A binder for this site on the DUF4286 family protein from Membranihabitans faced a mixed chemical problem. The surface combined β-strands bearing hydrophobic and aromatic side chains with helical and loop segments rich in charge. Burying nonpolar groups generally favors association, but any polar group stripped of water along with them needs a new partner.

The target sequence: MKIAYNVTTKISHEAAKDWYRWMMDHHINEVMKTDCFESFRFMQLTNIPTEDGHTFSVQYIAKSHQSLKLYTESYADKLRADVDRNFKDQYVSFRTIMNILDEG

The starting design, a 90-residue minibinder: ETKTTTLYGVNPSANKTLELAINIVDADGKSYVVYAKLKITPSEDGDTVSVTLVAKKIVDADTGAVVSRKAKVDATLDKDGTLTSKVKLL

Structure prediction before any mutation:
């Protein structure tokens, strides 16, 4: 059974361009280097308010329940700290874990 | 003192939990991240969504080290998936 580890982030207008570039060029690659995920999808939410920032979502597909547990226990804190250090007071995020029931 | 943030795209499914990471700066300019867990319960009439937000840990944003500070947290979630959170470092 495939598992989606989804991170949704609202980023300030001031930081959005730098954050987007940093995600594309660095952070997503560092997450994928953990070998816990088989793929990712980087998306922007539309049809929502943008007065105080832009909202993006990265969906990582975990290789297994065990791989996601390993990521959470061994890598997640360090990778989250990397975001915090680089984008202080610029973002808020939430995370969801979902079973993938079907794909088209 | 109190940081209010708005997040979008939250599915208000019954009994769902989410992990939030809220970056906040205290009065001295020091940056922290409050990690909190949100529990989502729709009302019986379906017009509102009840949520409980509980702070789980607070870290120094520069070092990632867990700190002993405490936070008062609160949140509301509407049926459209808009989450408003309030965080105050104590």
């Amino acid at each position: 059974m495939k598992i989606a580890y989804n991170v949704t982030t609202k980023i300030s207008h001031e930081a959005a361009k730098d954050w987007y570039r940093w995600m594309m060029d660095h952070h997503i690659n560092e997450v994928m280097k953990t070998d816990c995920f088989e793929s990712f999808r980087f998306m922007q939410l539309t049809n929502i308010p943008t007065e105080d920032g832009h909202t993006f979502s990265v969906q990582y597909i975990a290789k297994s329940h065990q791989s996601l547990k390993l990521y959470t226990e061994s890598y997640a804190d360090k990778l989250r700290a990397d975001v915090d250090r680089n984008f202080k007071d610029q973002y808020v995020s939430f995370r969801t874990i979902m079973n993938i029931l079907d794909e088209g | 003192e109190t940081k209010t943030t708005t997040l979008y795209g939250v599915n208000p499914s019954a009994n769902k939990t989410l992990e939030l990471a809220i970056n906040i700066v205290d009065a001295d300019g020091k940056s922290y991240v409050v990690y909190a867990k949100l529990k989502i319960t729709p009302s019986e009439d379906g017009d509102t969504v009840s949520v409980t937000l509980v702070a789980k840990k607070i870290v120094d944003a520069d070092t990632g080290a867990v700190v002993s500070r405490k936070a008062k947290v609160d949140a509301t979630l509407d049926k459209d998936g808009t989450l408003t959170s309030k965080v105050k470092l104590l």

All structures and binding outcomes described here were computer predictions, and none was measured. Each variant was built from, and compared with, the best design up to that point, called the template.

## Variant 1: E19I

E19I replaced a charged residue in the binder's second strand with a branched hydrocarbon. The starting design could not be placed reliably on the target, so Glu19 had no assignable partners. Predicted affinity was lower. The variant's position was also uncertain, leaving no contacts to explain the loss.

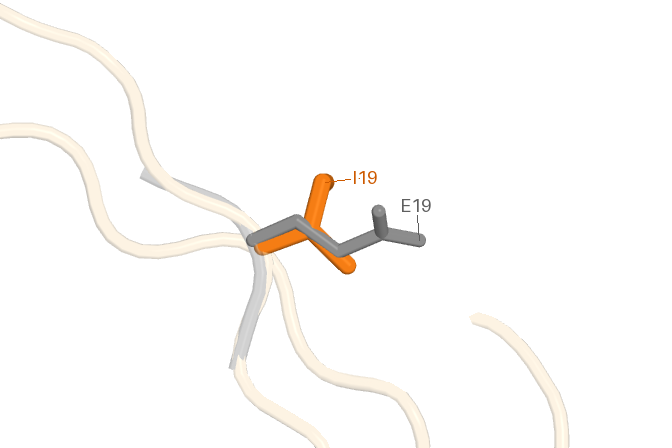
The E19I site, with the old binder laid onto the new pose, the old side chain in gray and the new in orange; target residues, blue in other close-ups, were too distant to draw. Each close-up shows one of several predicted models, with close polar atoms joined by dashes; the description keeps to bonds found in a majority of the models.

## Variant 2: L7F

L7F put an aromatic ring in the binder's first strand, where the contacts of Leu7 were undefined. Predicted affinity was essentially unchanged. No dependable binding mode emerged, and the starting design remained the template.

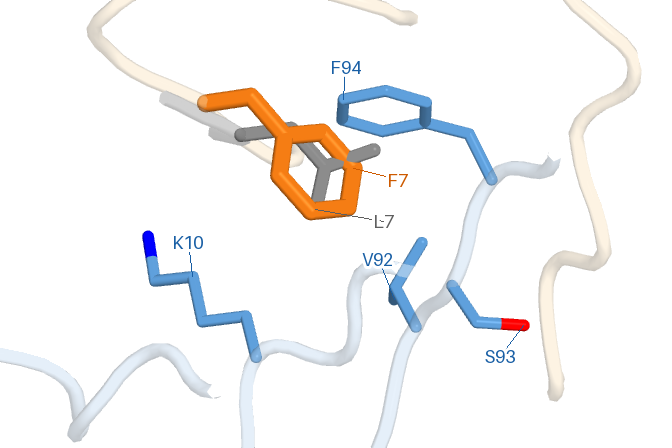
L7F in the starting design, beside target Lys10, Val92, Ser93 and Phe94.

## Variant 3: L18M

L18M exchanged the binder's Leu18, a second-strand residue without established contacts, for the more flexible methionine. The variant had lower predicted affinity. Its placement was too doubtful to suggest a structural reason.

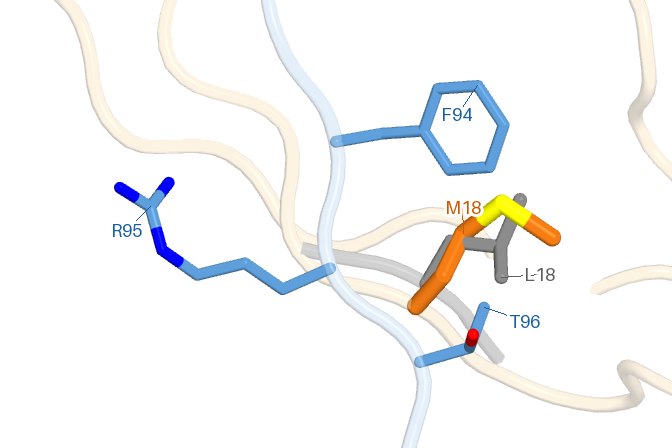
L18M with target Phe94, Arg95 and Thr96.

## Variant 4: V10L/L18D

V10L/L18D enlarged a binder loop residue and put a negative charge in the second strand. Neither Val10 nor Leu18 had known partners. Predicted affinity again came out lower. The complex stayed ill defined, and the effects of the two mutations could not be separated.

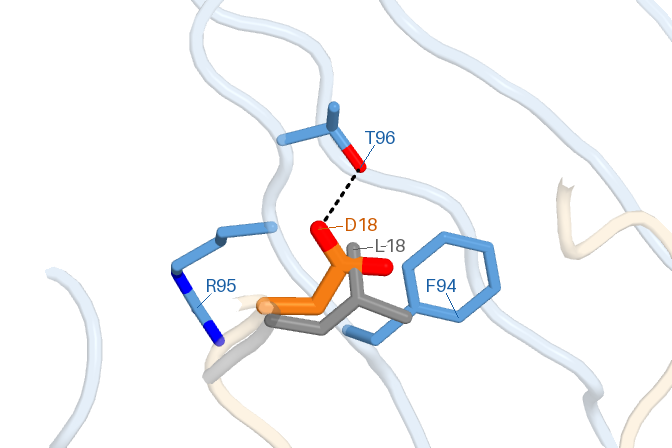
L18D with target Phe94, Arg95 and Thr96.

## Variant 5: S31N

S31N swapped a short hydroxyl side chain for an amide in the binder's third strand, where Ser31 had no identifiable contacts. Predicted affinity was higher, and this variant became the template.

The binder now took up a well-defined position. Its Asn31 hydrogen-bonded to the backbone of target Asp84 and Phe87 and lay against target Lys88. Backbone groups are often exposed where a helix gives way to a loop, and asparagine may have reached them more easily than serine.

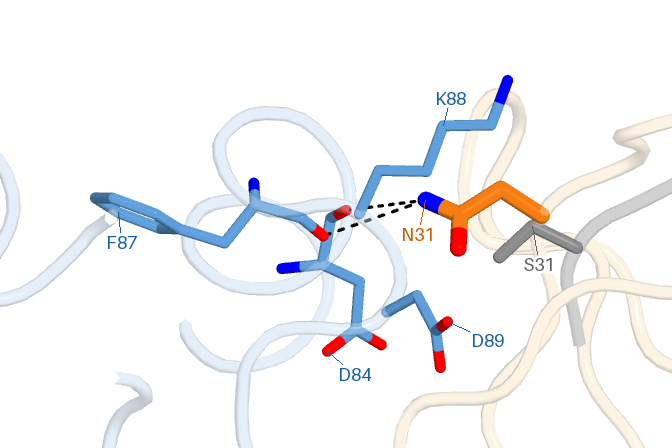
S31N among target Asp84, Phe87, Lys88 and Asp89.

## Variant 6: E19Y/V54T

E19Y/V54T altered the binder's second and fourth strands. In the template, Glu19 formed a salt bridge with target Arg80 and a main-chain hydrogen bond with target Arg95, while Val54 had no consistent partner. Predicted affinity was much lower.

The binder no longer docked convincingly. Trading the salt bridge for a bulky ring was one possible cause, but Thr54 could also have disturbed the binder's own fold.

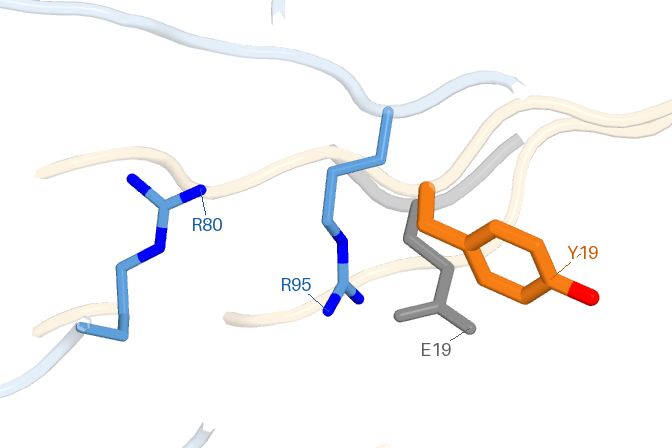
E19Y near target Arg80 and Arg95.

## Variant 7: L7F

L7F was now made in the template carrying Asn31, where the binder's Leu7 rested against target Val92 and Phe94. This time predicted affinity was far lower.

The defined binding mode disappeared, suggesting that a rigid ring fitted this hydrophobic patch poorly. The same mutation may have been neutral in the starting design because there was no settled interface to disrupt.

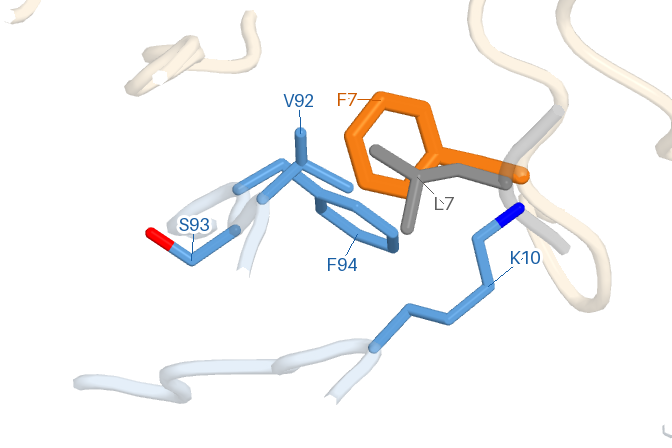
L7F beside target Lys10, Val92, Ser93 and Phe94.

## Variant 8: N23A

N23A trimmed a side chain in the binder's second strand to a methyl group. Asn23 had touched target Lys88, Asp89 and Tyr91, hydrogen-bonded to the backbone of target Asp89 and Gln90, and paired its main chain with that of Tyr91. Predicted affinity was much higher, and the mutation joined S31N in the template.

Ala23 kept the main-chain bond and the packing against Asp89 and Tyr91, while binder Leu7 gained contact with target Ser93. The smaller residue probably let the strands settle together better. Asparagine's extra hydrogen bonds may not have repaid the cost of fitting and desolvating its amide.

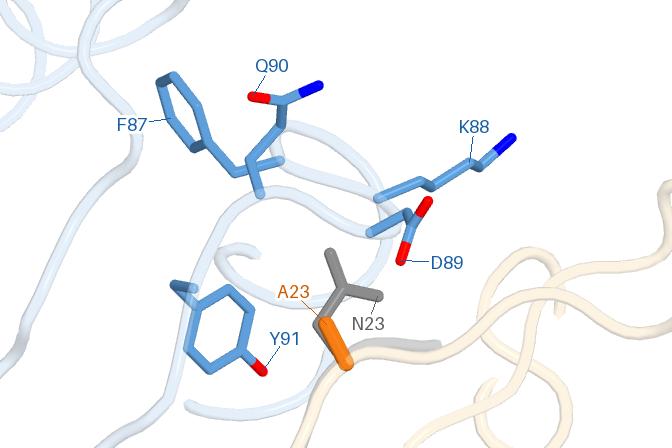
N23A alongside target Phe87, Lys88, Asp89, Gln90 and Tyr91.

## Variant 9: I24N

I24N made the next second-strand residue polar. The binder's Ile24 had only grazed target Asp89. The result was a far lower predicted affinity.

The variant had no reliable placement, which the loss of such a marginal contact hardly explained. Isoleucine favors β-structure more than asparagine does, so Ile24 may have mattered mainly for the binder's own shape.

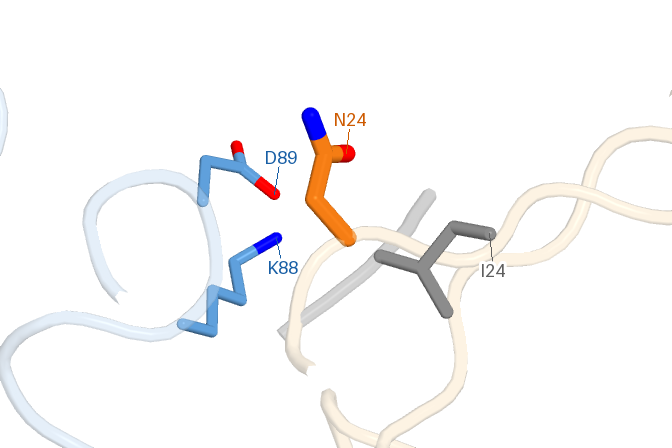
I24N near target Lys88 and Asp89.

## Variant 10: L7Y

L7Y introduced a phenol ring where the binder's Leu7 contacted target Val92, Ser93 and Phe94. Predicted affinity was much lower than the template's.

Tyr7 retained only the contact with Val92, so the larger residue engaged less of the target strand. Together with L7F, this suggested that the formed interface suited leucine's shape better than a flat ring.

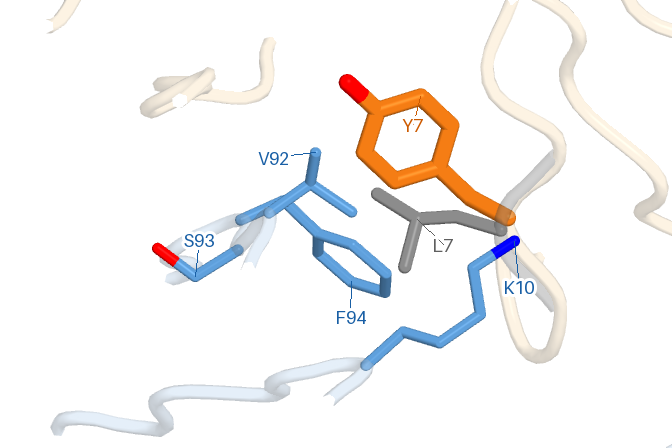
L7Y with target Lys10, Val92, Ser93 and Phe94.

## Variant 11: I24V/A61L

I24V/A61L shortened one binder side chain and enlarged another. Ile24 had brushed target Asp89, while Ala61, in a loop, made a main-chain hydrogen bond with target Arg85 and touched target Lys88. The pair gave a sharply lower predicted affinity.

Val24 kept the faint contact. Leu61 lay against target Asp84 and Lys88 but lacked the bond to Arg85, and binder Leu7 lost target Ser93. Extra bulk may have displaced the loop, although a cost from Val24 could not be excluded.

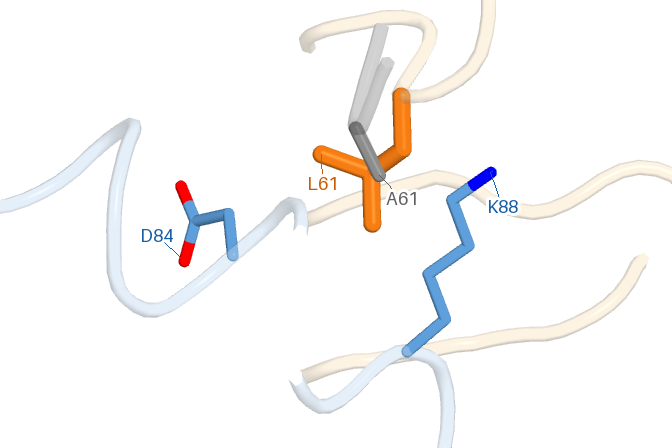
A61L next to target Asp84 and Lys88.

## Variant 12: V33I

V33I added a single carbon to the binder's Val33, a third-strand residue that sat against target Asp84. Predicted affinity was lower by a wide margin.

Ile33 reached target Tyr91 as well as Asp84, and binder Asp62 gained contact with target Lys88. However, the binder lost the packing of its Leu7 against Ser93, the salt bridge from its Lys57 to Asp77, and the main-chain bond from its Ala61 to Arg85. The added carbon seemed to act as a wedge, gaining local contact at the expense of the wider fit.

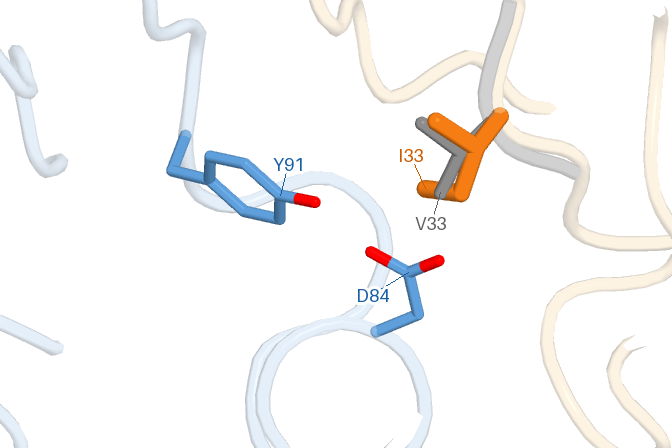
V33I with target Asp84 and Tyr91.

## Variant 13: E19S/Y35R

E19S/Y35R removed a negative charge from the binder's second strand and added a positive one to its third. Glu19 had formed the salt bridge with target Arg80 and the main-chain bond with target Arg95, and Tyr35 had hydrogen-bonded to target Asp84. Predicted affinity was higher, and both mutations were carried forward.

Ser19 preserved the main-chain bond and nestled against Arg95. Arg35 formed a salt bridge with Asp84 and lay along Arg80, although this brought its charge near those of both target arginines. Elsewhere, binder Thr6 gained a hydrogen bond to target Lys10, and binder Lys57 lost its salt bridge to target Asp77. The new interactions plausibly outweighed the repulsion and the lost ion pairs, but neither mutation was tested alone.

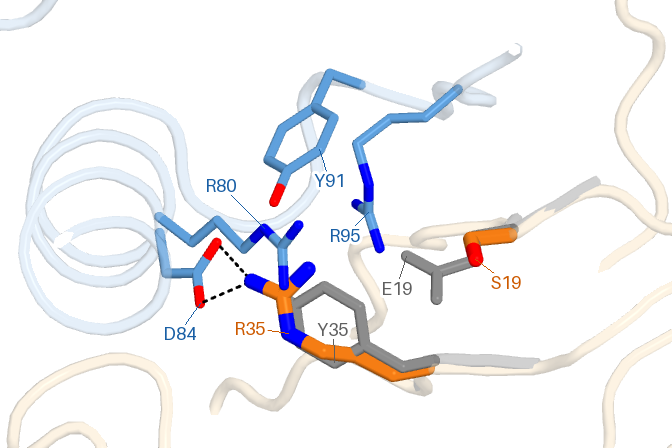
E19S/Y35R among target Arg80, Asp84, Tyr91 and Arg95.

## Variant 14: L7Q/I22L

L7Q/I22L changed two binder residues over the same patch. Leu7 had covered target Val92, Ser93 and Phe94, and Ile22, in the second strand, also touched Val92. This variant showed much lower predicted affinity.

Its position on the target became uncertain. A polar glutamine would be expected to suit the patch poorly, and leucine's different branching may have upset packing at position 22. Either or both could have been responsible.

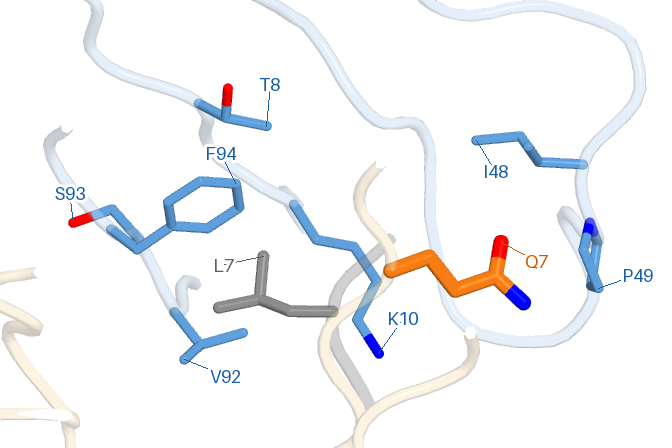
L7Q, with the variant laid onto the earlier design's pose, near target Thr8, Lys10, Ile48, Pro49, Val92, Ser93 and Phe94.

## Variant 15: A23K

A23K placed a long, positive side chain where the binder's Ala23 touched target Asp89 and Tyr91 and shared a main-chain bond with the latter. Predicted affinity was far lower.

No trustworthy complex remained, despite the nearby negative charge of Asp89. Since alanine outperformed both asparagine and lysine, limited space was the likeliest explanation.

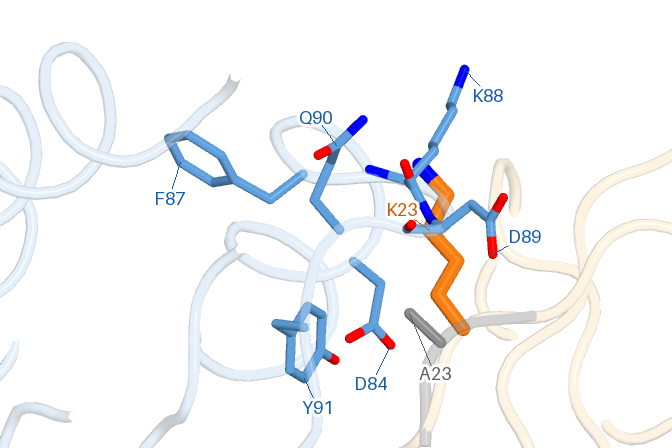
A23K with target Asp84, Phe87, Lys88, Asp89, Gln90 and Tyr91.

## Variant 16: V59L

V59L lengthened the binder's Val59, a fourth-strand residue in slight contact with target Asp84. A much lower predicted affinity followed.

Leu59 found no lasting partner, and the binder shifted. Its Thr5 left target Val92, its Thr6 lost the hydrogen bond to target Lys10, and the charge of its Arg35 no longer lay close to target Arg80. Any relief of repulsion apparently failed to offset the poorer seating of the first strand.

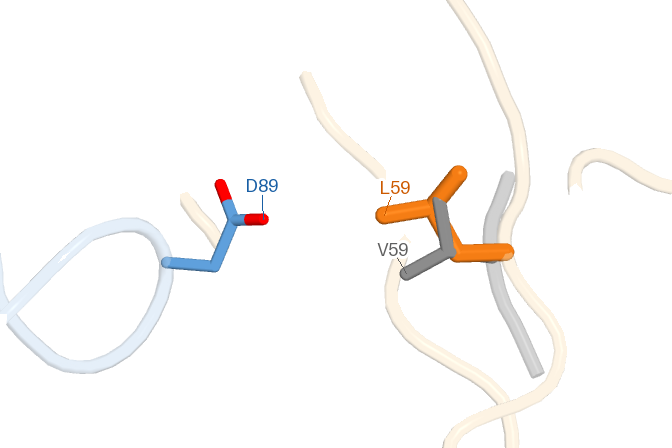
V59L near target Asp89, with the old binder laid onto the new pose.

## The resulting design

The best design was variant 13, which carried E19S/N23A/S31N/Y35R relative to the start. Its predicted affinity was much higher than the starting design's, and its interface was modelled with confidence.

Its sequence: ETKTTTLYGVNPSANKTLSLAIAIVDADGKNYVVRAKLKITPSEDGDTVSVTLVAKKIVDADTGAVVSRKAKVDATLDKDGTLTSKVKLL

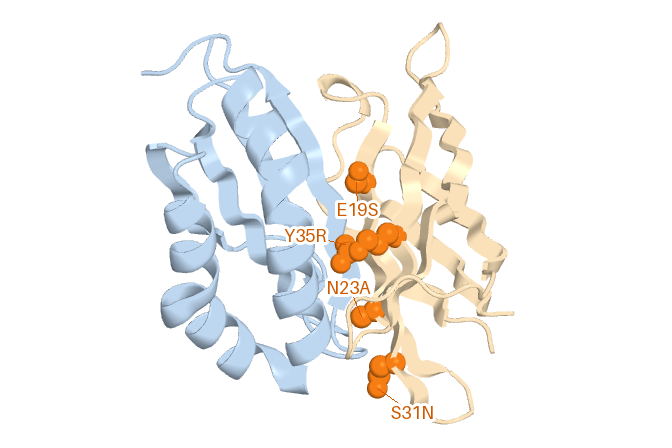
The whole final complex, with the target in pale blue, the binder in pale orange and side chains that differed from the start as orange spheres.

The predictions favored a binder that paired a strand with the target's own. Binder Ser19, Ala21 and Ala23 made main-chain hydrogen bonds with target Arg95, Ser93 and Tyr91, respectively. All had small side chains, though the evidence for smallness was clearest at position 23. Beside this pairing, binder Leu7, Val10, Leu18, Leu20 and Ile22 gave aliphatic cover to the patch formed by target Val92 and Phe94, while binder Tyr8 met target Ile48 and Pro49.

Around the target's charged helix and loop, the favored design combined polar partners with compact packing. Binder Asn31 helped as a single mutation, although in the final model it rested against target Lys88 without its earlier hydrogen bonds. Binder Arg35, introduced together with Ser19, paired with target Asp84, and binder Lys3 and Asp62 formed salt bridges with target Asp89 and Lys88, respectively. Binder Val33 and Ala61 fitted against Asp84, with Ala61 also bonded to the target backbone at Arg85.

Once this interface had formed, the predictions disfavored aromatic rings at binder position 7, larger residues at 23, asparagine in place of Ile24, and even one extra carbon at 33 or 59. Overall, they favored side chains just large enough to meet the target while leaving the two backbones free to pair.